How does a loop grip a surface that is part exposed strand and part helix? This site on a PqqD family protein from Bacteroidales poses that problem. Its strand offers backbone hydrogen bonds, the neighboring helix mixes hydrophobic and polar side chains, and charges of both signs lie nearby.

Target sequence: MRIRKGFVLRKICGEWVIEGEGLEQIDFNKLVILNTSAAYLWEQVEEKEFSVEQLADLLIKRYGIARELAVRDAASLCEQWVKVGLVE

Starting binder, a 118-residue nanobody: EVQLVESGGGLVQPGGSLRLSCTASGMSQDNYDLGWYRQAPGNQRELAATISSGGSTKYADSVKGRFTISRDKNTVYLQMNSLKPEDTAVYYCHLEEFYPSIKAVKYWGQGTQVTVSS

Folding the sequences together gives this model.
């Protein structure tokens, strides 16, 4: 899977915010807010194709958590990124 | 997709009252907050009031005691009493959906104009 083109991550007033760029900015009624770990993963995989396992490996490397937890959290995050329309 | 339909704005004299309503649809889960933001000309959009799915409310200091937010499931109301010229703004229905693995998605409606003028 891959992050859709036209989305950028910014930090605004202490929050990690996904914004549209160019024509993607037409949808002004929606703002996606990421927590710190989701923002980290976004920065690591923007402009790349990625898998749930690659996200899990990033979480293990960054946070030192068990693989079982990392896979669960990565899978849940991917499902939510699909749901809110961030990935293809 | 989340959609927010606002109504109830208009022109009112100082000291008057208005009631705004907003119906939300298209949510992907049951846990979401509803509320109202407002934006006066030349200013940034600011929170006026919010109400959680459990009924907990929060108000901006500038409207406390004059505005009352209430909720019936997916419909939110803002009762605005003792209106002042300073309350003149576009009022946006607001929804915040909470997601356990990311954080939240915020939505705003198209806005309804409230004008307080003599």
């Amino acid at each position: 899977m891959r992050i859709r083109k036209g989305f950028v991550l910014r930090k605004i007033c202490g929050e990690w915010v996904i914004e549209g760029e160019g024509l993607e900015q037409i949808d002004f009624n929606k703002l996606v807010i990421l927590n710190t770990s989701a923002a980290y993963l976004w920065e690591q995989v923007e402009e790349k194709e990625f898998s749930v396992e690659q996200l899990a490996d990033l979480l293990i490397k960054r946070y030192g958590i068990a693989r079982e937890l990392a896979v669960r959290d990565a899978a849940s995050l991917c499902e939510q990124w699909v749901k809110v329309g961030l990935v293809e | 997709e989340v959609q927010l339909v606002e109504s109830g704005g208009g022109l009112v004299q100082p000291g008057g009252s208005l009631r705004l309503s907003c119906t939300a649809s298209g949510m992907s889960q049951d846990n979401y907050d509803l509320g109202w933001y407002r934006q006066a000309p030349g200013n940034q959009r600011e929170l006026a009031a919010t109400i959680s799915s459990g009924g907990s409310t929060k108000y901006a200091d500038s409207v406390k005691g004059r505005f009352t937010i209430s909720r019936d499931k997916n419909t939110v109301y803002l009762q605005m009493n003792s209106l002042k010229p300073e309350d003149t703004a576009v009022y946006y229905c607001h929804l915040e959906e909470f997601y356990p693995s990311i954080k939240a998605v915020k939505y705003w409606g198209q806005g309804t104009q409230v004008t307080v003028s003599s």

Every structure and outcome here is computed; none is measured. Numbering is sequential along each chain and follows no antibody scheme.

At the start, the nanobody's CDR3 loop and the framework just after it pair with the target's backbone from Asn29 to Asn35, while CDR3 also touches the helix from Ser76 to Val84. Each variant is built on, and compared with, the best design so far, called the template. All mutations are in the binder.

## Variant 1: p.Gln29Glu

Gln29, in CDR1, has no stable contact with the target. Replacing it with glutamate is computed to be favorable, and the variant becomes the template. Glu29 forms a salt bridge with target Lys83, which probably explains the gain: a side chain of similar size now supplies a complementary charge.

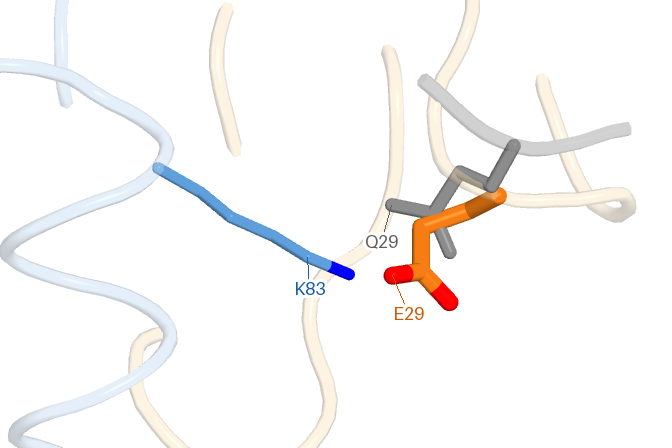
Close-up of p.Gln29Glu with target Lys83, showing the old side chain in gray, the new one in orange and the target in blue. The close-ups each come from a single predicted structure, whose polar contacts are dashed; the discussion ignores those that don't recur across predictions.

## Variant 2: p.Ala104Val and p.Lys106Glu

In CDR3, Ala104 and Lys106 pair backbone to backbone with target Ile33 and Leu31, respectively. The double mutation ranks far worse, and no reliable binding pose emerges. Added bulk at 104 or a negative charge near target Glu15 could be responsible, but the two effects cannot be separated.

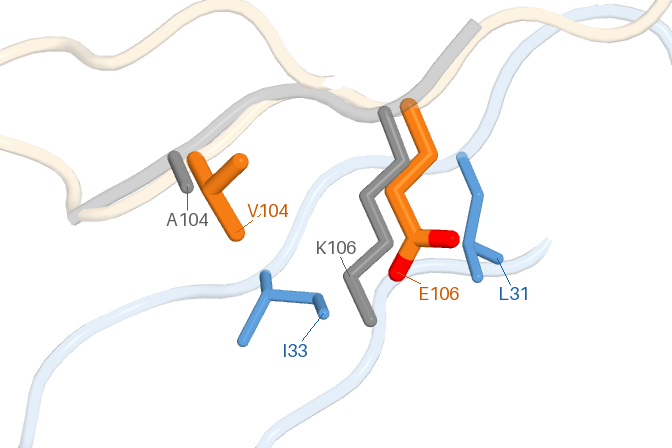
The mutations p.Ala104Val and p.Lys106Glu, with target Leu31 and Ile33.

## Variant 3: p.Lys103Val

Lys103 of CDR3 makes a salt bridge with target Glu15 and lies against Ile33, Leu34 and Asn35. Valine is predicted to be very harmful, leaving the binder's placement uncertain. A short, branched side chain presumably replaces neither lysine's charge nor its long packing surface.

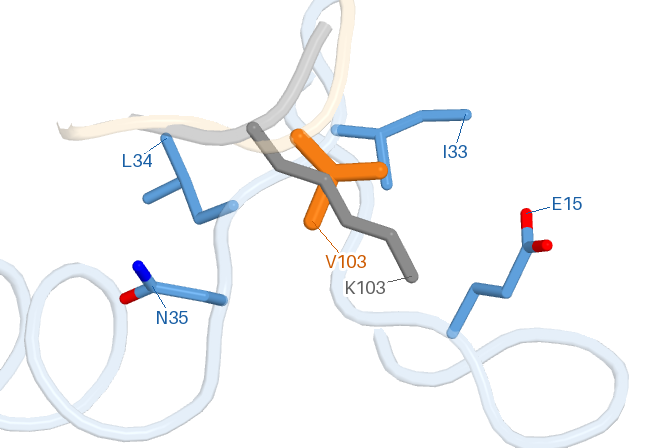
The mutation p.Lys103Val, with target Glu15, Ile33, Leu34 and Asn35.

## Variant 4: p.Val105Met

Val105, also in CDR3, sits between strand and helix, touching target Lys30, Val32 and Val84. Methionine comes out far behind in the prediction, with no dependable pose. It is hydrophobic too, so its greater length or lack of branching is the likelier problem.

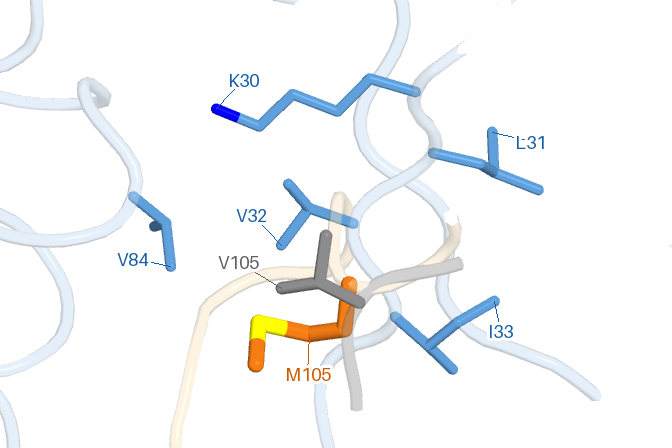
The p.Val105Met variant laid onto the template's pose, with target Lys30 through Ile33 and Val84.

## Variant 5: p.Val105Tyr

An aromatic ring now replaces the same valine beside target Lys30, Val32 and Val84. This variant ranks much worse and cannot be placed with confidence. Together with methionine, it suggests a space that suits a compact side chain, and Val105 stays.

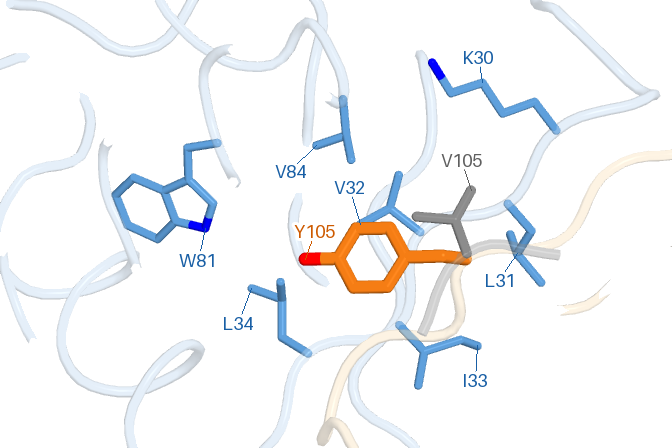
The p.Val105Tyr variant laid onto the template's pose, with target residues including Lys30, Val32, Trp81 and Val84.

## Variant 6: p.Ser101Ala

Ser101 of CDR3 hydrogen-bonds to target Ser76 and rests against Ser76 and Leu77, with further backbone hydrogen bonds to Asn35 and Gln80. Alanine ranks better and joins Glu29 in the template. The hydrogen bond to Ser76 disappears, while the other contacts persist. One reading is that this bond does not repay the cost of stripping water from the hydroxyl.

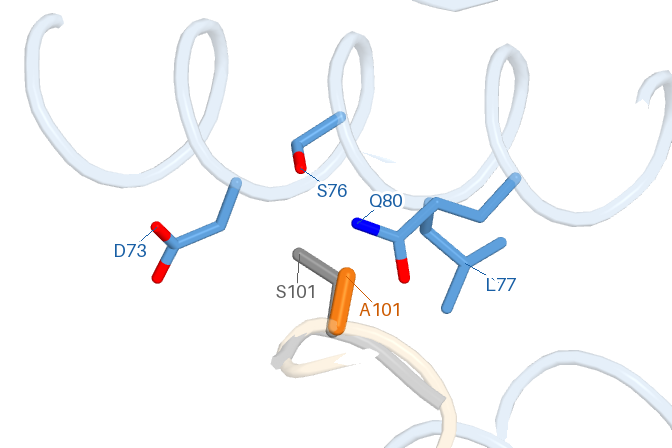
The mutation p.Ser101Ala, with target Asp73, Ser76, Leu77 and Gln80.

## Variant 7: p.Tyr99Trp and p.Ala101Gly

In the template's CDR3, Tyr99 covers target Gln80, Lys83 and Val84, and Ala101 touches Ser76 and Leu77. Changing both is computed to be unfavorable. Trp99 retains tyrosine's partners, but Gly101 keeps only the backbone hydrogen bond to Gln80. Elsewhere, binder Glu29 loses its salt bridge and Val105 parts from target Val84. Glycine's flexibility, tryptophan's bulk or both may shift the loop.

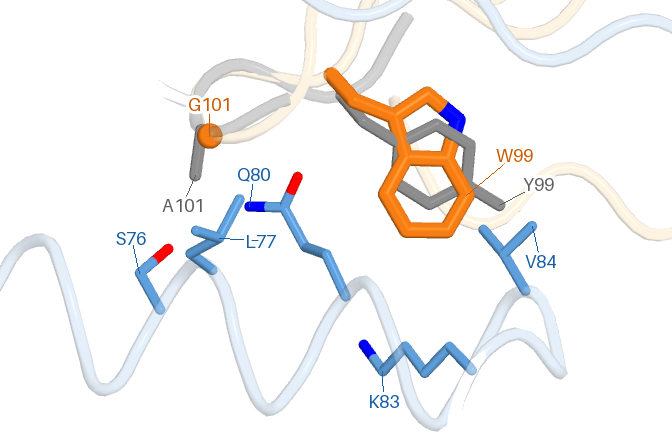
The mutations p.Tyr99Trp and p.Ala101Gly, with target Ser76, Leu77, Gln80, Lys83 and Val84.

## Variant 8: p.Tyr99Arg

Tyr99 alone is changed, where it lies over target Gln80, Lys83 and Val84. Arginine is predicted to be strongly harmful, and the complex has no reliable pose. Loss of the ring and a positive charge near Lys83 are both plausible causes.

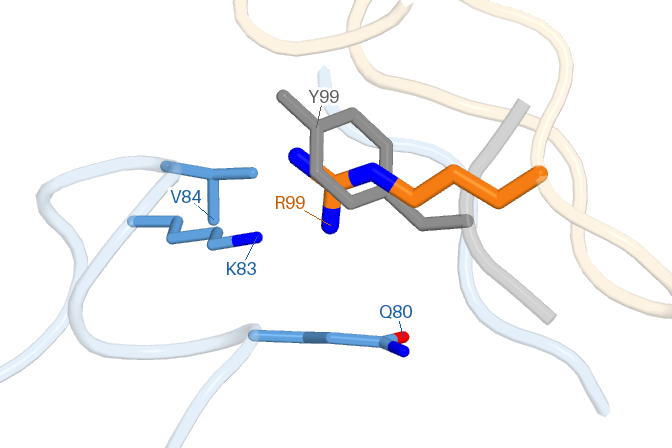
The p.Tyr99Arg variant laid onto the template's pose, with target Gln80, Lys83 and Val84.

## Variant 9: p.Tyr99Val

A small hydrophobic residue replaces the ring that spans target Gln80, Lys83 and Val84. The variant ranks far worse. Val99 reaches only Gln80, the salt bridge from binder Glu29 breaks, and Ala101 loses its contacts with target Asn35 and Leu77. The broad ring apparently helps seat other parts of the binder as well.

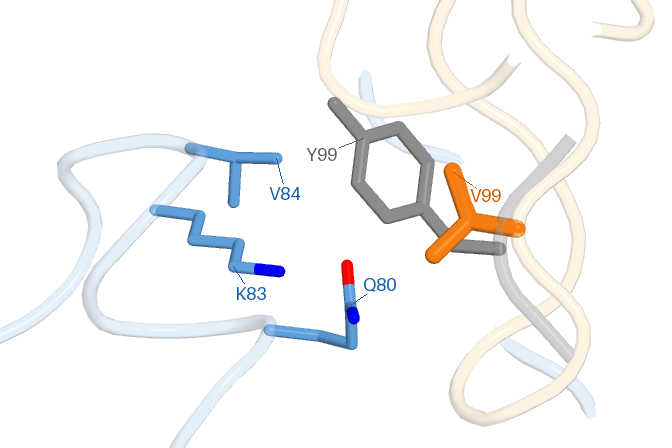
The mutation p.Tyr99Val, with target Gln80, Lys83 and Val84.

## Variant 10: p.Lys106Gly

Lys106 pairs with the backbone of target Leu31 and leans on Ile33. With glycine there, the design comes out far behind in the prediction. The backbone bond survives, but the Ile33 contact goes, as does the packing of binder Tyr99 against target Lys83 and of binder Ile102 against target Gln80. The side chain probably supports the strand pairing, whereas glycine leaves the loop more mobile.

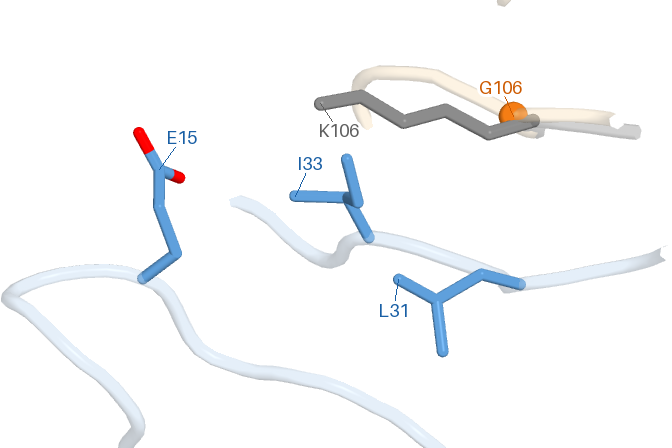
The mutation p.Lys106Gly, with target Glu15, Leu31 and Ile33.

## Variant 11: p.Tyr99Glu

This mutation puts an acid where Tyr99 meets target Gln80, Lys83 and Val84. It is computed to be highly unfavorable and yields no trustworthy pose. Any attraction to Lys83 seems unable to make up for the missing ring.

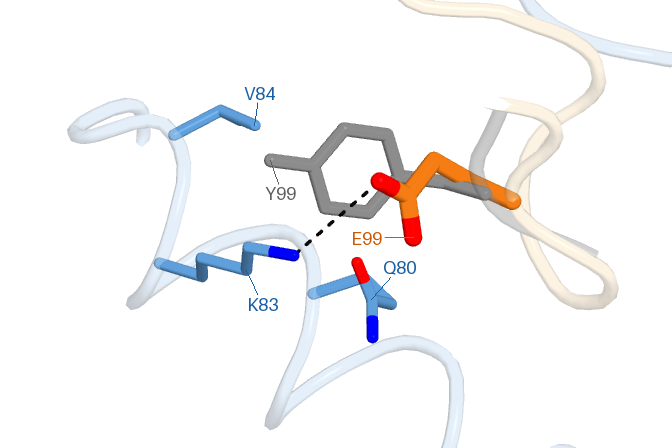
The mutation p.Tyr99Glu, with target Gln80, Lys83 and Val84.

## Variant 12: p.Tyr99Phe

Only the hydroxyl is removed from the ring resting on target Gln80, Lys83 and Val84. The change is predicted to be harmless but brings no clear gain, so the template keeps tyrosine. Phe99 touches the same residues, which suggests that the ring does the work.

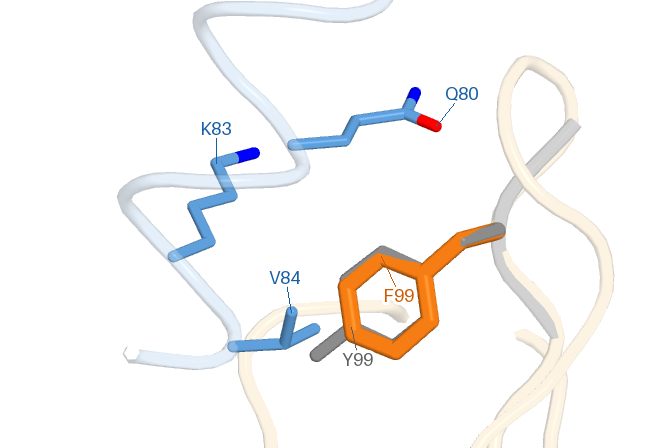
The mutation p.Tyr99Phe, with target Gln80, Lys83 and Val84.

## Variant 13: p.Ile102Val

Ile102 of CDR3 nestles among target Leu34, Leu77, Gln80, Trp81 and Val84, with backbone hydrogen bonds to Asn35 and Gln80. Valine, just one carbon smaller, ranks far worse, and the binding geometry becomes uncertain. This largely hydrophobic pocket probably needs isoleucine's full reach.

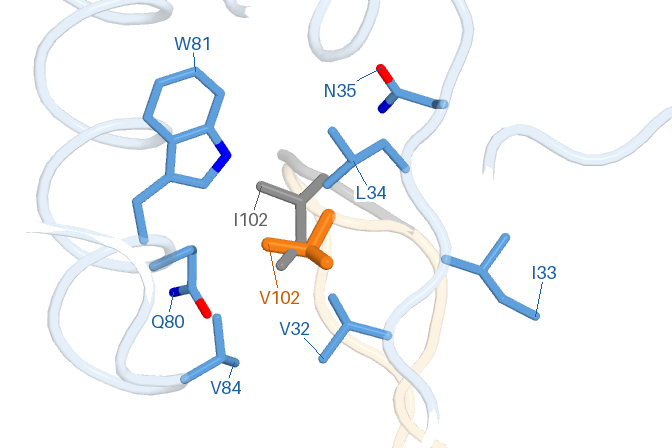
The mutation p.Ile102Val, with target residues including Leu34, Asn35, Gln80, Trp81 and Val84.

## Variant 14: p.Lys106Arg and p.Tyr107Arg

At the end of CDR3, Lys106 contacts target Leu31 and Ile33, and Tyr107 lies against target Lys30. The pair of arginines comes out ahead in the prediction, and both enter the template. Arg106 keeps lysine's contacts and adds a salt bridge with target Glu15. Arg107 still touches Lys30, although this brings like charges together. The new bridge may outweigh that repulsion, but neither mutation is tested alone.

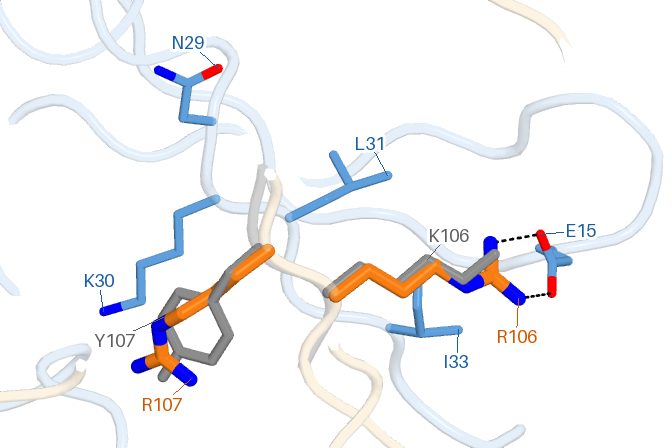
The mutations p.Lys106Arg and p.Tyr107Arg, with target Glu15, Asn29, Lys30, Leu31 and Ile33.

## Variant 15: p.Glu29Gln and p.Tyr99Trp

Binder Glu29 pairs with target Lys83, while Tyr99 covers that lysine, Gln80 and Val84. The combination ranks worse and is not kept. Gln29 has no lasting contact, and Trp99 touches the same residues as tyrosine. Binder Lys103 gains a salt bridge with target Glu15, but Ile102 loses touch with target Leu77. Variant 1 suggests that removing the charge at 29 contributes; tryptophan's own effect remains unresolved.

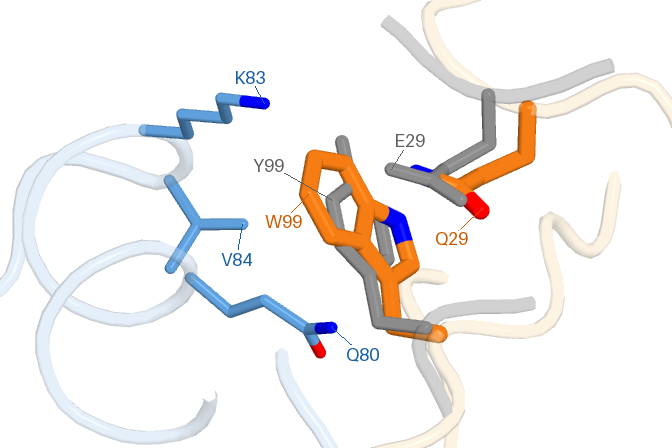
The mutations p.Glu29Gln and p.Tyr99Trp, with target Gln80, Lys83 and Val84.

## Variant 16: p.Ile102Thr

In the current template, Ile102 is surrounded by target Leu34, Leu77, Gln80 and Val84. Threonine is predicted to be very harmful, with no convincing pose. Like valine it probably underfills the pocket, and it also brings a hydroxyl into mostly nonpolar surroundings.

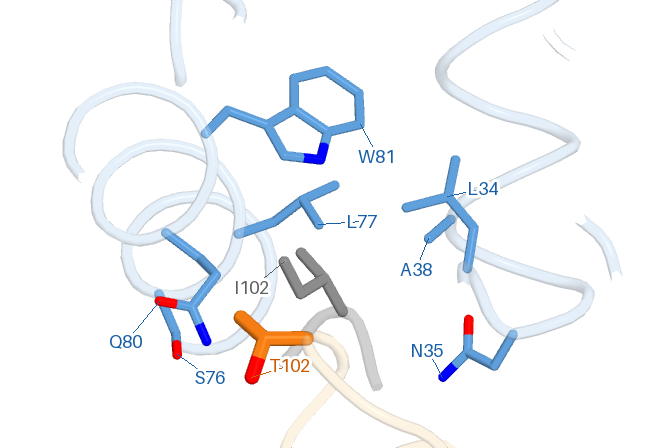
The mutation p.Ile102Thr, with target residues including Leu34, Asn35, Leu77, Gln80 and Trp81.

## What the target asks of a binder

The best design is variant 14, carrying p.Gln29Glu, p.Ser101Ala, p.Lys106Arg and p.Tyr107Arg. It ranks far better than the start, and its interface is predicted with confidence.

Final sequence: EVQLVESGGGLVQPGGSLRLSCTASGMSEDNYDLGWYRQAPGNQRELAATISSGGSTKYADSVKGRFTISRDKNTVYLQMNSLKPEDTAVYYCHLEEFYPAIKAVRRWGQGTQVTVSS

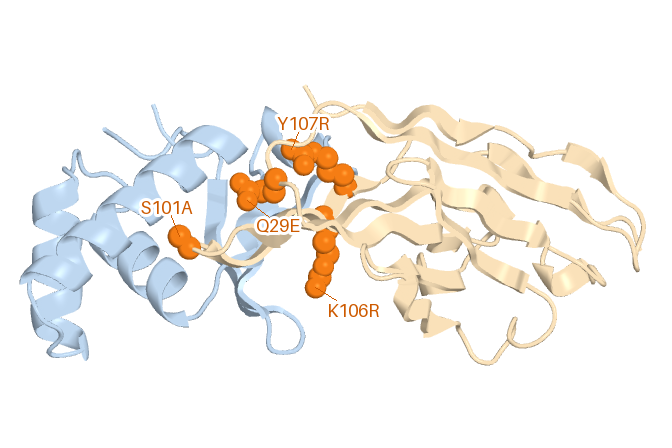
The final complex, with the target in pale blue, the binder in pale orange and side chains that differ from the start as orange spheres.

The predictions favor a binder whose backbone at positions 102, 104, 106 and 108 pairs with target Asn35, Ile33, Leu31 and Asn29. Toward the helix, they favor closely fitted side chains: tyrosine or phenylalanine at 99, alanine over serine at 101, isoleucine at 102 and valine at 105.

Around this core, they favor glutamate at binder position 29, facing target Lys83, and long, positive side chains at 103 and 106, lying over target Ile33 near Glu15. In the final design, Arg106 holds the salt bridge to Glu15 and Lys103 contributes packing. Arginine at 107 is supported only in company with Arg106.

The predictions argue against replacing the ring at 99 with a small or charged residue, shrinking 102, enlarging 105 and cutting back the side chains at 103 or 106. Even changes that keep a residue hydrophobic can be very costly in the model, so size and shape deserve as much attention here as chemical class.